The target was a pyridoxamine 5'-phosphate oxidase family protein from Mycobacteriaceae.

Target sequence: MTTFDSDPILELTEYEAWAKLASVTLGRLATSVAGQPEIFPVNFVVQRHTIVLRTAEGTKLLSALINQCVAFEADDHDVYEGWSVIVKGQARVLDDATDIAEAERAQVMPWIPTVKRRFLRITPSAISGRRFRFGGEPDDWSDPS

Starting antibody Fv, with heavy (HC) and light (LC) chains each numbered sequentially: VH: QVQLQESGPGLVKPSETLSLTCTVSGFSSSEPNFHWVRQAPGKGLEWLGVIISPEDASYNTPFTSRLTISVDTSKNQFSLKLSSVTAADTAVYYCARDDESANVHWGQGTLVTVSS VL: EIVLTQSPDFQSVTPKEKVTITCRASQSVSKLLHWYQQKPDQSPKLLIKHAKTLQSGIPSRFSGSGSGTDFTLTINSLEAEDAATYYCQQVKRIQPTFGQGTKLEIK

This is the structural model for those sequences.
Amino acid sequence: MTTFDSDPILELTEYEAWAKLASVTLGRLATSVAGQPEIFPVNFVVQRHTIVLRTAEGTKLLSALINQCVAFEADDHDVYEGWSVIVKGQARVLDDATDIAEAERAQVMPWIPTVKRRFLRITPSAISGRRFRFGGEPDDWSDPS
Amino acid sequence: QVQLQESGPGLVKPSETLSLTCTVSGFSSSEPNFHWVRQAPGKGLEWLGVIISPEDASYNTPFTSRLTISVDTSKNQFSLKLSSVTAADTAVYYCARDDESANVHWGQGTLVTVSS
Amino acid sequence: EIVLTQSPDFQSVTPKEKVTITCRASQSVSKLLHWYQQKPDQSPKLLIKHAKTLQSGIPSRFSGSGSGTDFTLTINSLEAEDAATYYCQQVKRIQPTFGQGTKLEIK
């Protein structure tokens, strides 16, 4: 049976958006300094409806982001469908031992790191997501113009 | 087909912890997205919380200090623990799963009475 | 928190007539609103998803409309079996909320 909703693009609820984010580990952090946008690929995890990411100590990203408004994006797809989620919020560097311990617990896999790393946490002000259903191409009667 | 079944004690004493389990059968879920909802006798539906992943649950604000929702994916179960119960917590408790592509699946509900 | 206010709280209705139930959200939920029917001693039954998408197995006399803050559930030509309590639910936010319910009884 076909569904009643044939729209190839559907809005996700916020809990669906958070569930999608929890299913992947790679995203993109967008910043803007003096109007200049930058995008950084980042590994992340979801914790308490925040985005926790790791970056190497001493990076340009780490120095620029104290309490800065940022955007974060993650997505995934297969041959039939895909999704994209955007989180807008403020990033801060985690410096307190309690905050760092909490961030370390967000990782579900055994992790044995020896590399000095810093944690950033994005506190969301907004989350939005979309789901895409892929179909066959429109019929060839659709002019490629 | 997906089926949800609540189980647990029907009677709980005041100040104790209400503990319920929802068993999912007939379908292997790819990701947790399970909700608890309750309904006091003669009242409307009250959302309690959702678990998105083992580390990511969200709770209705009045319940944040008393409510824990967890999942055991190896058993296809998720659970609710509500501490320090009073008579106001007497309700039918439902588990539910929102399948974004088709339907919302509800359990049959289980009445929990809080009484001495 | 998004508060949903349904109208009316209660309505006594005559079979075969048109019934309209409204749901107003305190802030926009776009189209992310569901309608449920609940009969006594039963689990809620999803009627309409995303404001207007009628669920499989639900009679075509049920329809939904609206977007943003104002939503309507309509029952064309009411049947006796439609006596129930109806709830709207917003699902836009991480914490979904229900309206207070609208009870329909048959005269």

All structures and binding effects here were predicted by computation, so none should be taken as a laboratory result.

## Candidate 1: HC 55

The mutation was E to M at HC position 55, in CDR-H2, where the glutamate only grazed target R105. The short version of the prediction: likely no change in binding. Methionine found no lasting contact, suggesting that this position contributed little. The starting design remained the running best.

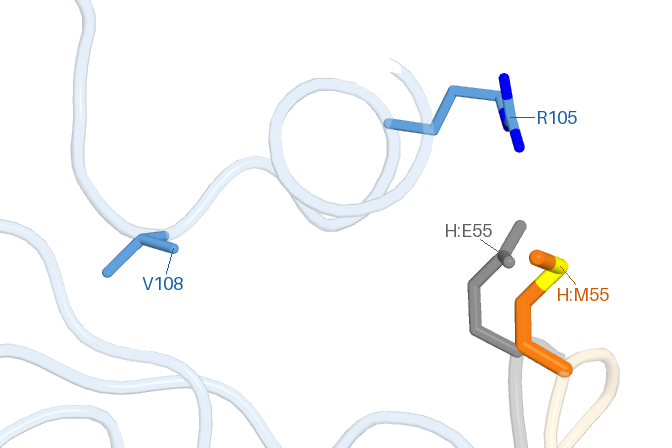
E to M at HC position 55, with the old side chain in gray, the new one in orange, and target R105 and V108 in blue. Dashes in these pictures mark polar contacts in a single prediction; a bond that most other predictions lack is treated as absent in the text.

## Candidate 2: HC 101

S to N at HC position 101 replaced a CDR-H3 serine that had no stable partner on the target. This binder was predicted to stick about as well as the running best. Asparagine lay against target T3 and hydrogen-bonded to it, but a contact so near the chain's end may have been worth little. The mutation was dropped.

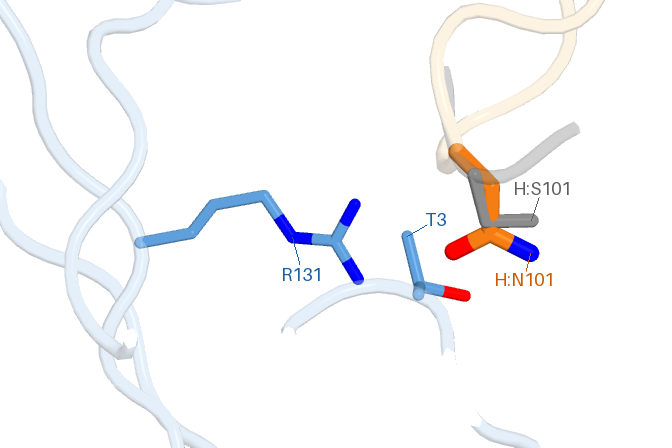
S to N at HC position 101, with target T3 and R131.

## Candidate 3: HC 33 and LC 54

N to M at HC position 33, in CDR-H1, came with L to V at LC position 54, in CDR-L2. The asparagine had rested against target Y15, while the leucine had no persistent contact. Predicted affinity came out ahead of the running best.

HC M33 reached across target Y15, E16 and A19, and LC V54 made a backbone hydrogen bond with target T3. Target Y15 also gained packing from LC P96 and lost it from HC D98. A flexible, nonpolar side chain plausibly covered this helix better, though this candidate alone could not divide the credit. Both mutations were carried forward.

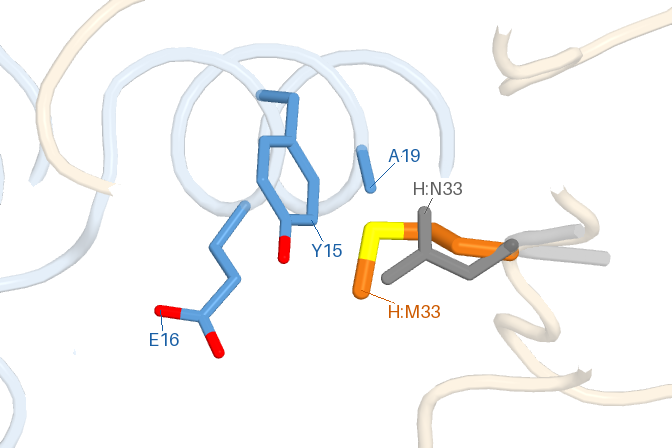
N to M at HC position 33, with target Y15, E16 and A19.

## Candidate 4: HC 101 and LC 32

S to L at HC position 101 was paired with L to R at LC position 32, in CDR-L1. The serine had brushed target T2, and the leucine had packed against target E11 and T13. Should the binder carry both, the prediction went, its affinity would fall steeply. No reliable binding pose emerged, leaving no new contacts to inspect. Arginine may have fitted poorly in the leucine's space, but either mutation could have been responsible. Neither was kept.

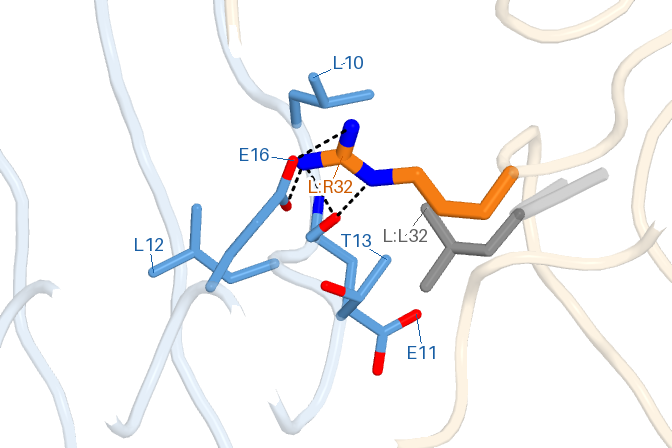
L to R at LC position 32, with target L10, E11, L12, T13 and E16.

## Candidate 5: HC 56 and LC 32

Here D to T at HC position 56, in CDR-H2, accompanied L to R at LC position 32. The aspartate had hydrogen-bonded to target H49, and the leucine had lain against target E11 and T13. Probably, by the prediction, the pair left the binder holding on far less tightly. The complex could not be placed with confidence. Suspicion fell on the recurring arginine, and the pair was discarded.

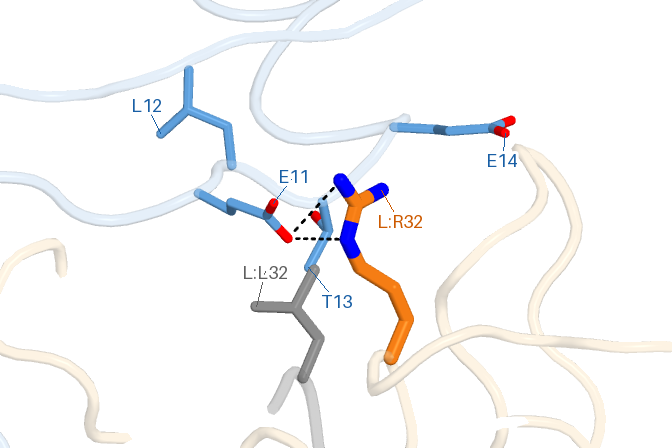
L to R at LC position 32, with target E11, L12, T13 and E14.

## Candidate 6: LC 30 and LC 54

This candidate combined S to Y at LC position 30, in CDR-L1, with V to H at LC position 54. The serine had hydrogen-bonded to target E11, and the valine had its backbone bond with target T3. In short, the prediction was much worse binding. No dependable structure resulted. Tyrosine may have been too bulky to stand in for serine, although the histidine could not be cleared. Both were dropped.

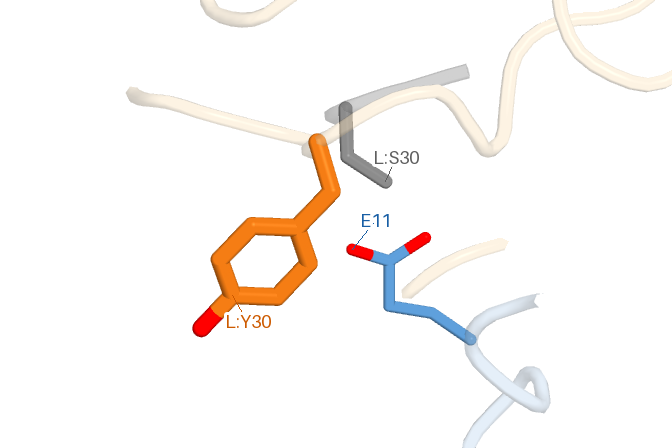
S to Y at LC position 30, with target E11.

## Candidate 7: LC 30

S to R at LC position 30 changed only the serine bonded to target E11. The binder bearing it was predicted to stick far worse than the running best, and it was set aside. Arginine beside glutamate looked attractive on paper, yet no convincing pose formed. Taken with the tyrosine result, this suggested that small size mattered more here than complementary charge.

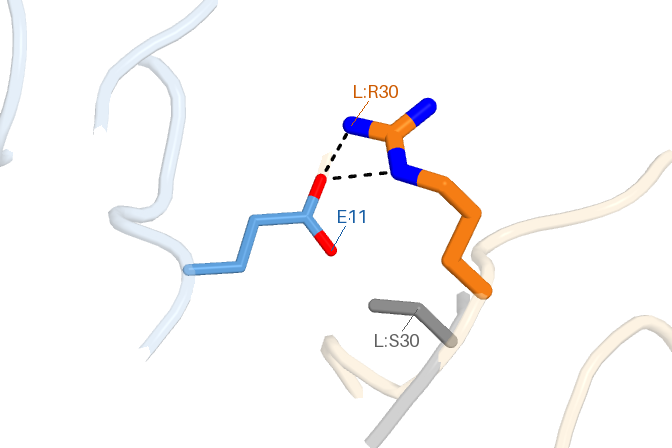
S to R at LC position 30, with target E11.

## Candidate 8: LC 91

V to L at LC position 91 lengthened a CDR-L3 side chain that sat against target T13. Its computed affinity came out behind the running best. Leucine touched target T13 and Y15, HC E100 gained a backbone hydrogen bond with target R131, and LC V54 lost its bond to target T3. These contacts did not explain the decline, though crowding was possible. Valine stayed.

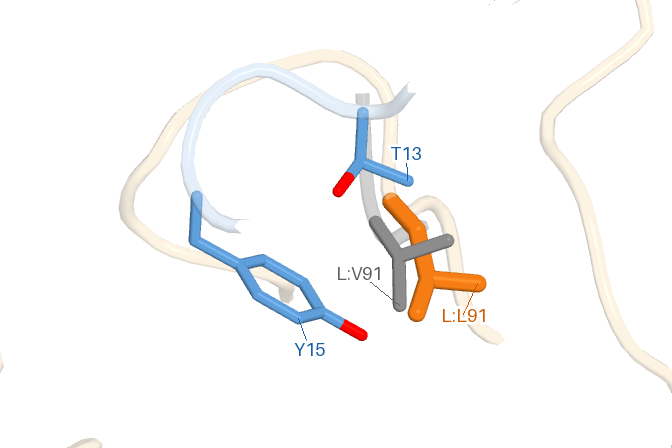
V to L at LC position 91, with target T13 and Y15.

## Candidate 9: LC 53

T to R at LC position 53 replaced a CDR-L2 threonine that touched and hydrogen-bonded to target D5. Should the binder carry it, affinity was expected to hold roughly steady. Arginine leaned on target F4 instead, and the bond between LC V54 and target T3 disappeared. Contacts along this end of the target seemed interchangeable, and the running best stood.

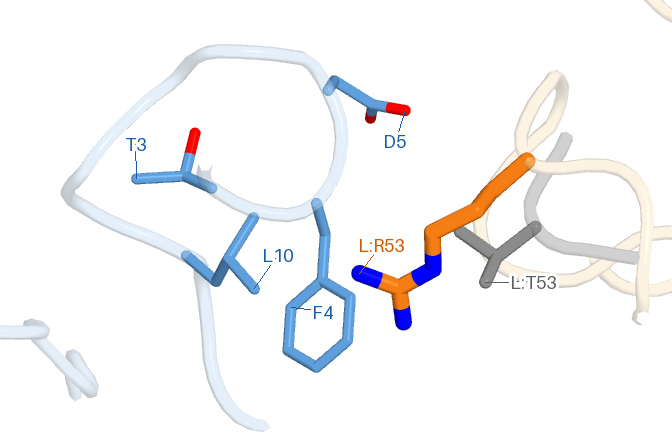
T to R at LC position 53, with target T3, F4, D5 and L10.

## Candidate 10: LC 93

R to K at LC position 93, in CDR-L3, altered a salt-bridge partner of target E14. As modelled, this probably left the binder attached about as tightly. Lysine preserved the charge and the salt bridge, which likely explained the tie, while LC V54 again lost its bond to target T3 without evident cost. Arginine was retained.

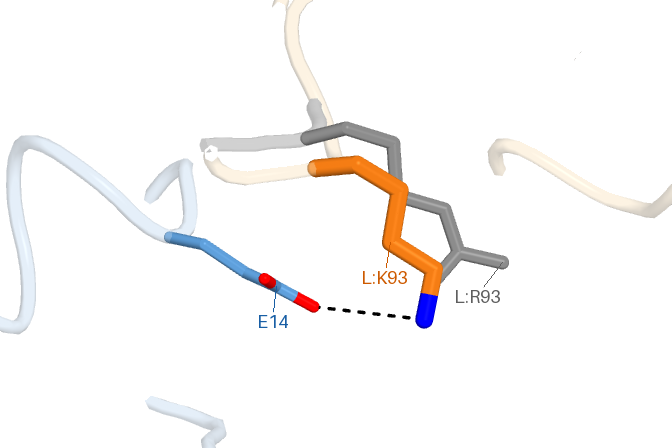
R to K at LC position 93, with target E14.

## Candidate 11: HC 35 and LC 32

H to L at HC position 35, in CDR-H1, joined L to R at LC position 32. The histidine had contacted target Y15, and the leucine target E11 and T13. The short version for this pair: much weaker predicted binding. It gave no trustworthy pose and was dropped. Every candidate with LC R32 had now fared badly, implicating the arginine, although it was never tested alone.

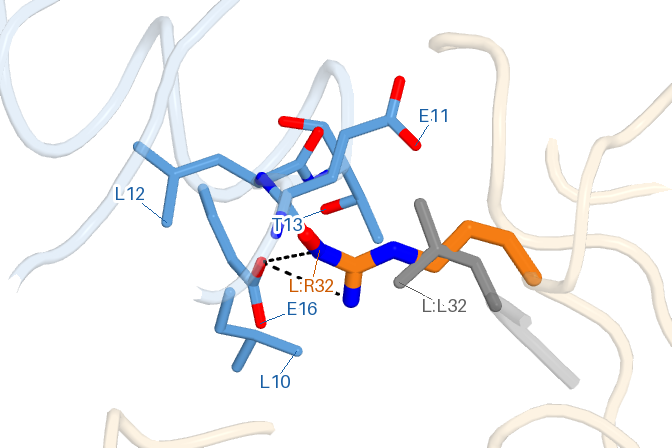
L to R at LC position 32, with target L10, E11, L12, T13 and E16.

## Candidate 12: HC 33

M to N at HC position 33 restored the starting residue where methionine had covered target Y15, E16 and A19. This binder was predicted to stick worse than the running best. Asparagine reached only target Y15, and the contacts of LC P96 with target Y15 and LC V54 with target T3 vanished. Because LC V54 was still present, this comparison isolated a benefit of methionine, presumably its broader coverage of the helix. Methionine stayed.

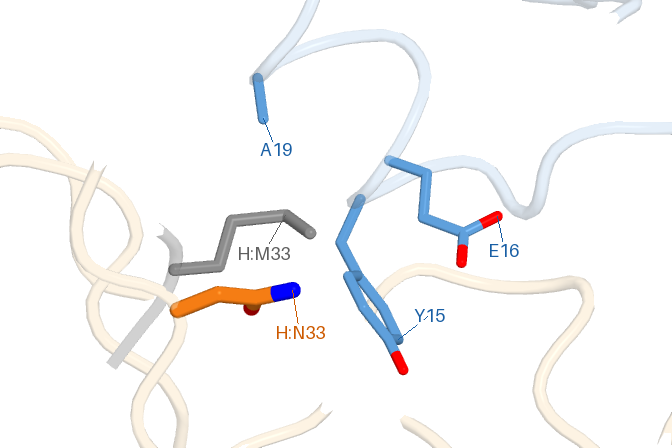
M to N at HC position 33, with target Y15, E16 and A19.

## Candidate 13: HC 56

D to W at HC position 56 replaced the aspartate hydrogen-bonded to target H49. Set against the running best, its modelled affinity came out ahead.

Tryptophan spread over target W18, V46, R48 and H49 and hydrogen-bonded to the backbone of target R48. Its broad ring could bury nonpolar surface while still offering an NH donor, which apparently outweighed losing the aspartate's bond and the contact between LC I94 and target H49. This became the running best.

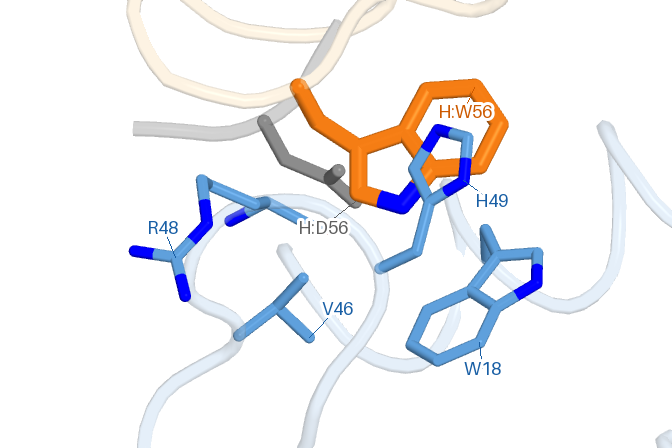
D to W at HC position 56, with target W18, V46, R48 and H49.

## Candidate 14: LC 94

I to L at LC position 94 changed a CDR-L3 residue that nestled against target E14 and Y15 and made a backbone hydrogen bond with that glutamate. Probably, going by the prediction, binding stayed about as tight. Leucine kept the packing and added target W18, but the hydrogen bond went, as did a contact between LC V91 and target Y15. Gains and losses seemed to cancel, and isoleucine remained.

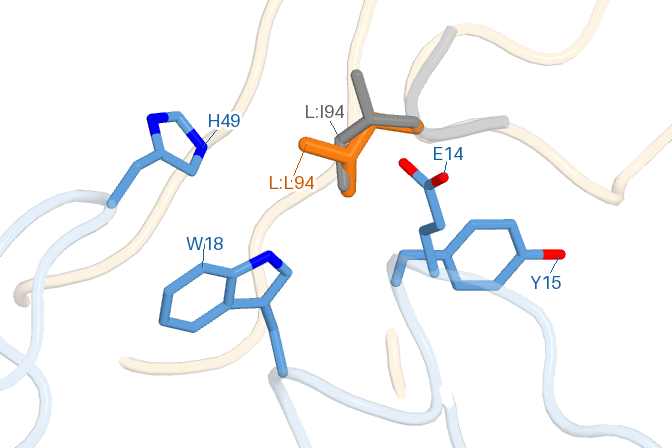
I to L at LC position 94, with target E14, Y15, W18 and H49.

## Candidate 15: LC 95

Q to P at LC position 95 replaced a CDR-L3 glutamine with no sustained target contact. With proline there, affinity was predicted to rise. Proline made no lasting contact either, and LC R93 lost its salt bridge with target E14, so the contacts did not explain the gain. Proline's restricted backbone may have steadied the loop in its binding shape. The mutation was carried forward.

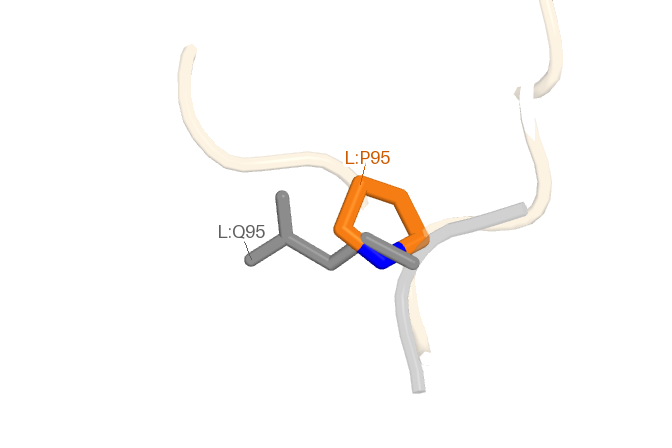
Q to P at LC position 95, with no target residue near enough to draw.

## Candidate 16: HC 57

A to M at HC position 57 enlarged a CDR-H2 residue that just skimmed target H49. The prediction in brief: likely no change in binding. Methionine made the same glancing contact, so its extra length apparently found nothing useful. It was not kept.

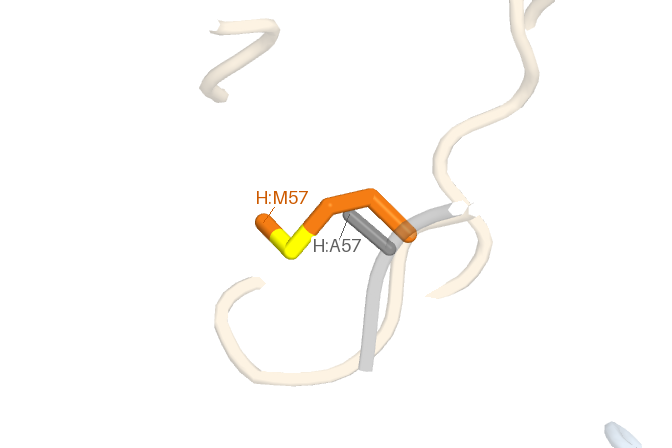
A to M at HC position 57, with no target residue near enough to draw.

## The overall best and what the target wanted

Candidate 15 was the overall best, carrying HC M33, HC W56, LC V54 and LC P95. Its predicted binding was far better than that of the starting design, with moderate confidence in the modelled interface.

Final sequence: VH: QVQLQESGPGLVKPSETLSLTCTVSGFSSSEPMFHWVRQAPGKGLEWLGVIISPEWASYNTPFTSRLTISVDTSKNQFSLKLSSVTAADTAVYYCARDDESANVHWGQGTLVTVSS VL: EIVLTQSPDFQSVTPKEKVTITCRASQSVSKLLHWYQQKPDQSPKLLIKHAKTVQSGIPSRFSGSGSGTDFTLTINSLEAEDAATYYCQQVKRIPPTFGQGTKLEIK

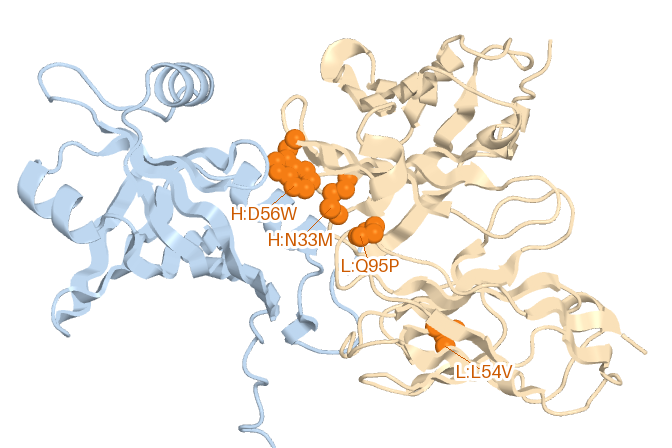
The final complex, with the target in pale blue, the binder in pale orange, and side chains that differ from the start as orange spheres.

The predictions favored nonpolar coverage of the target helix around Y15, W18 and A19. HC M33, HC H35, LC V91, LC I94 and LC P96 surrounded target Y15, while HC I52 and HC W56 met target W18. The clearest preferences were methionine over asparagine at HC 33, a large aromatic at HC 56, and proline at LC 95. Polar contacts completed the interface: HC D98 with target Y15, HC E100 with target K20, and LC S30 and LC K92 with target E11.

They also favored keeping a small polar residue at LC 30, leucine at LC 32, and valine over leucine at LC 91. Mutations at HC 55, HC 57 and LC 53 offered little, as did conservative swaps at LC 93 and LC 94. The main thing to avoid, by these predictions, was a larger side chain at LC 30 and probably LC 32, even a positively charged one next to target E11.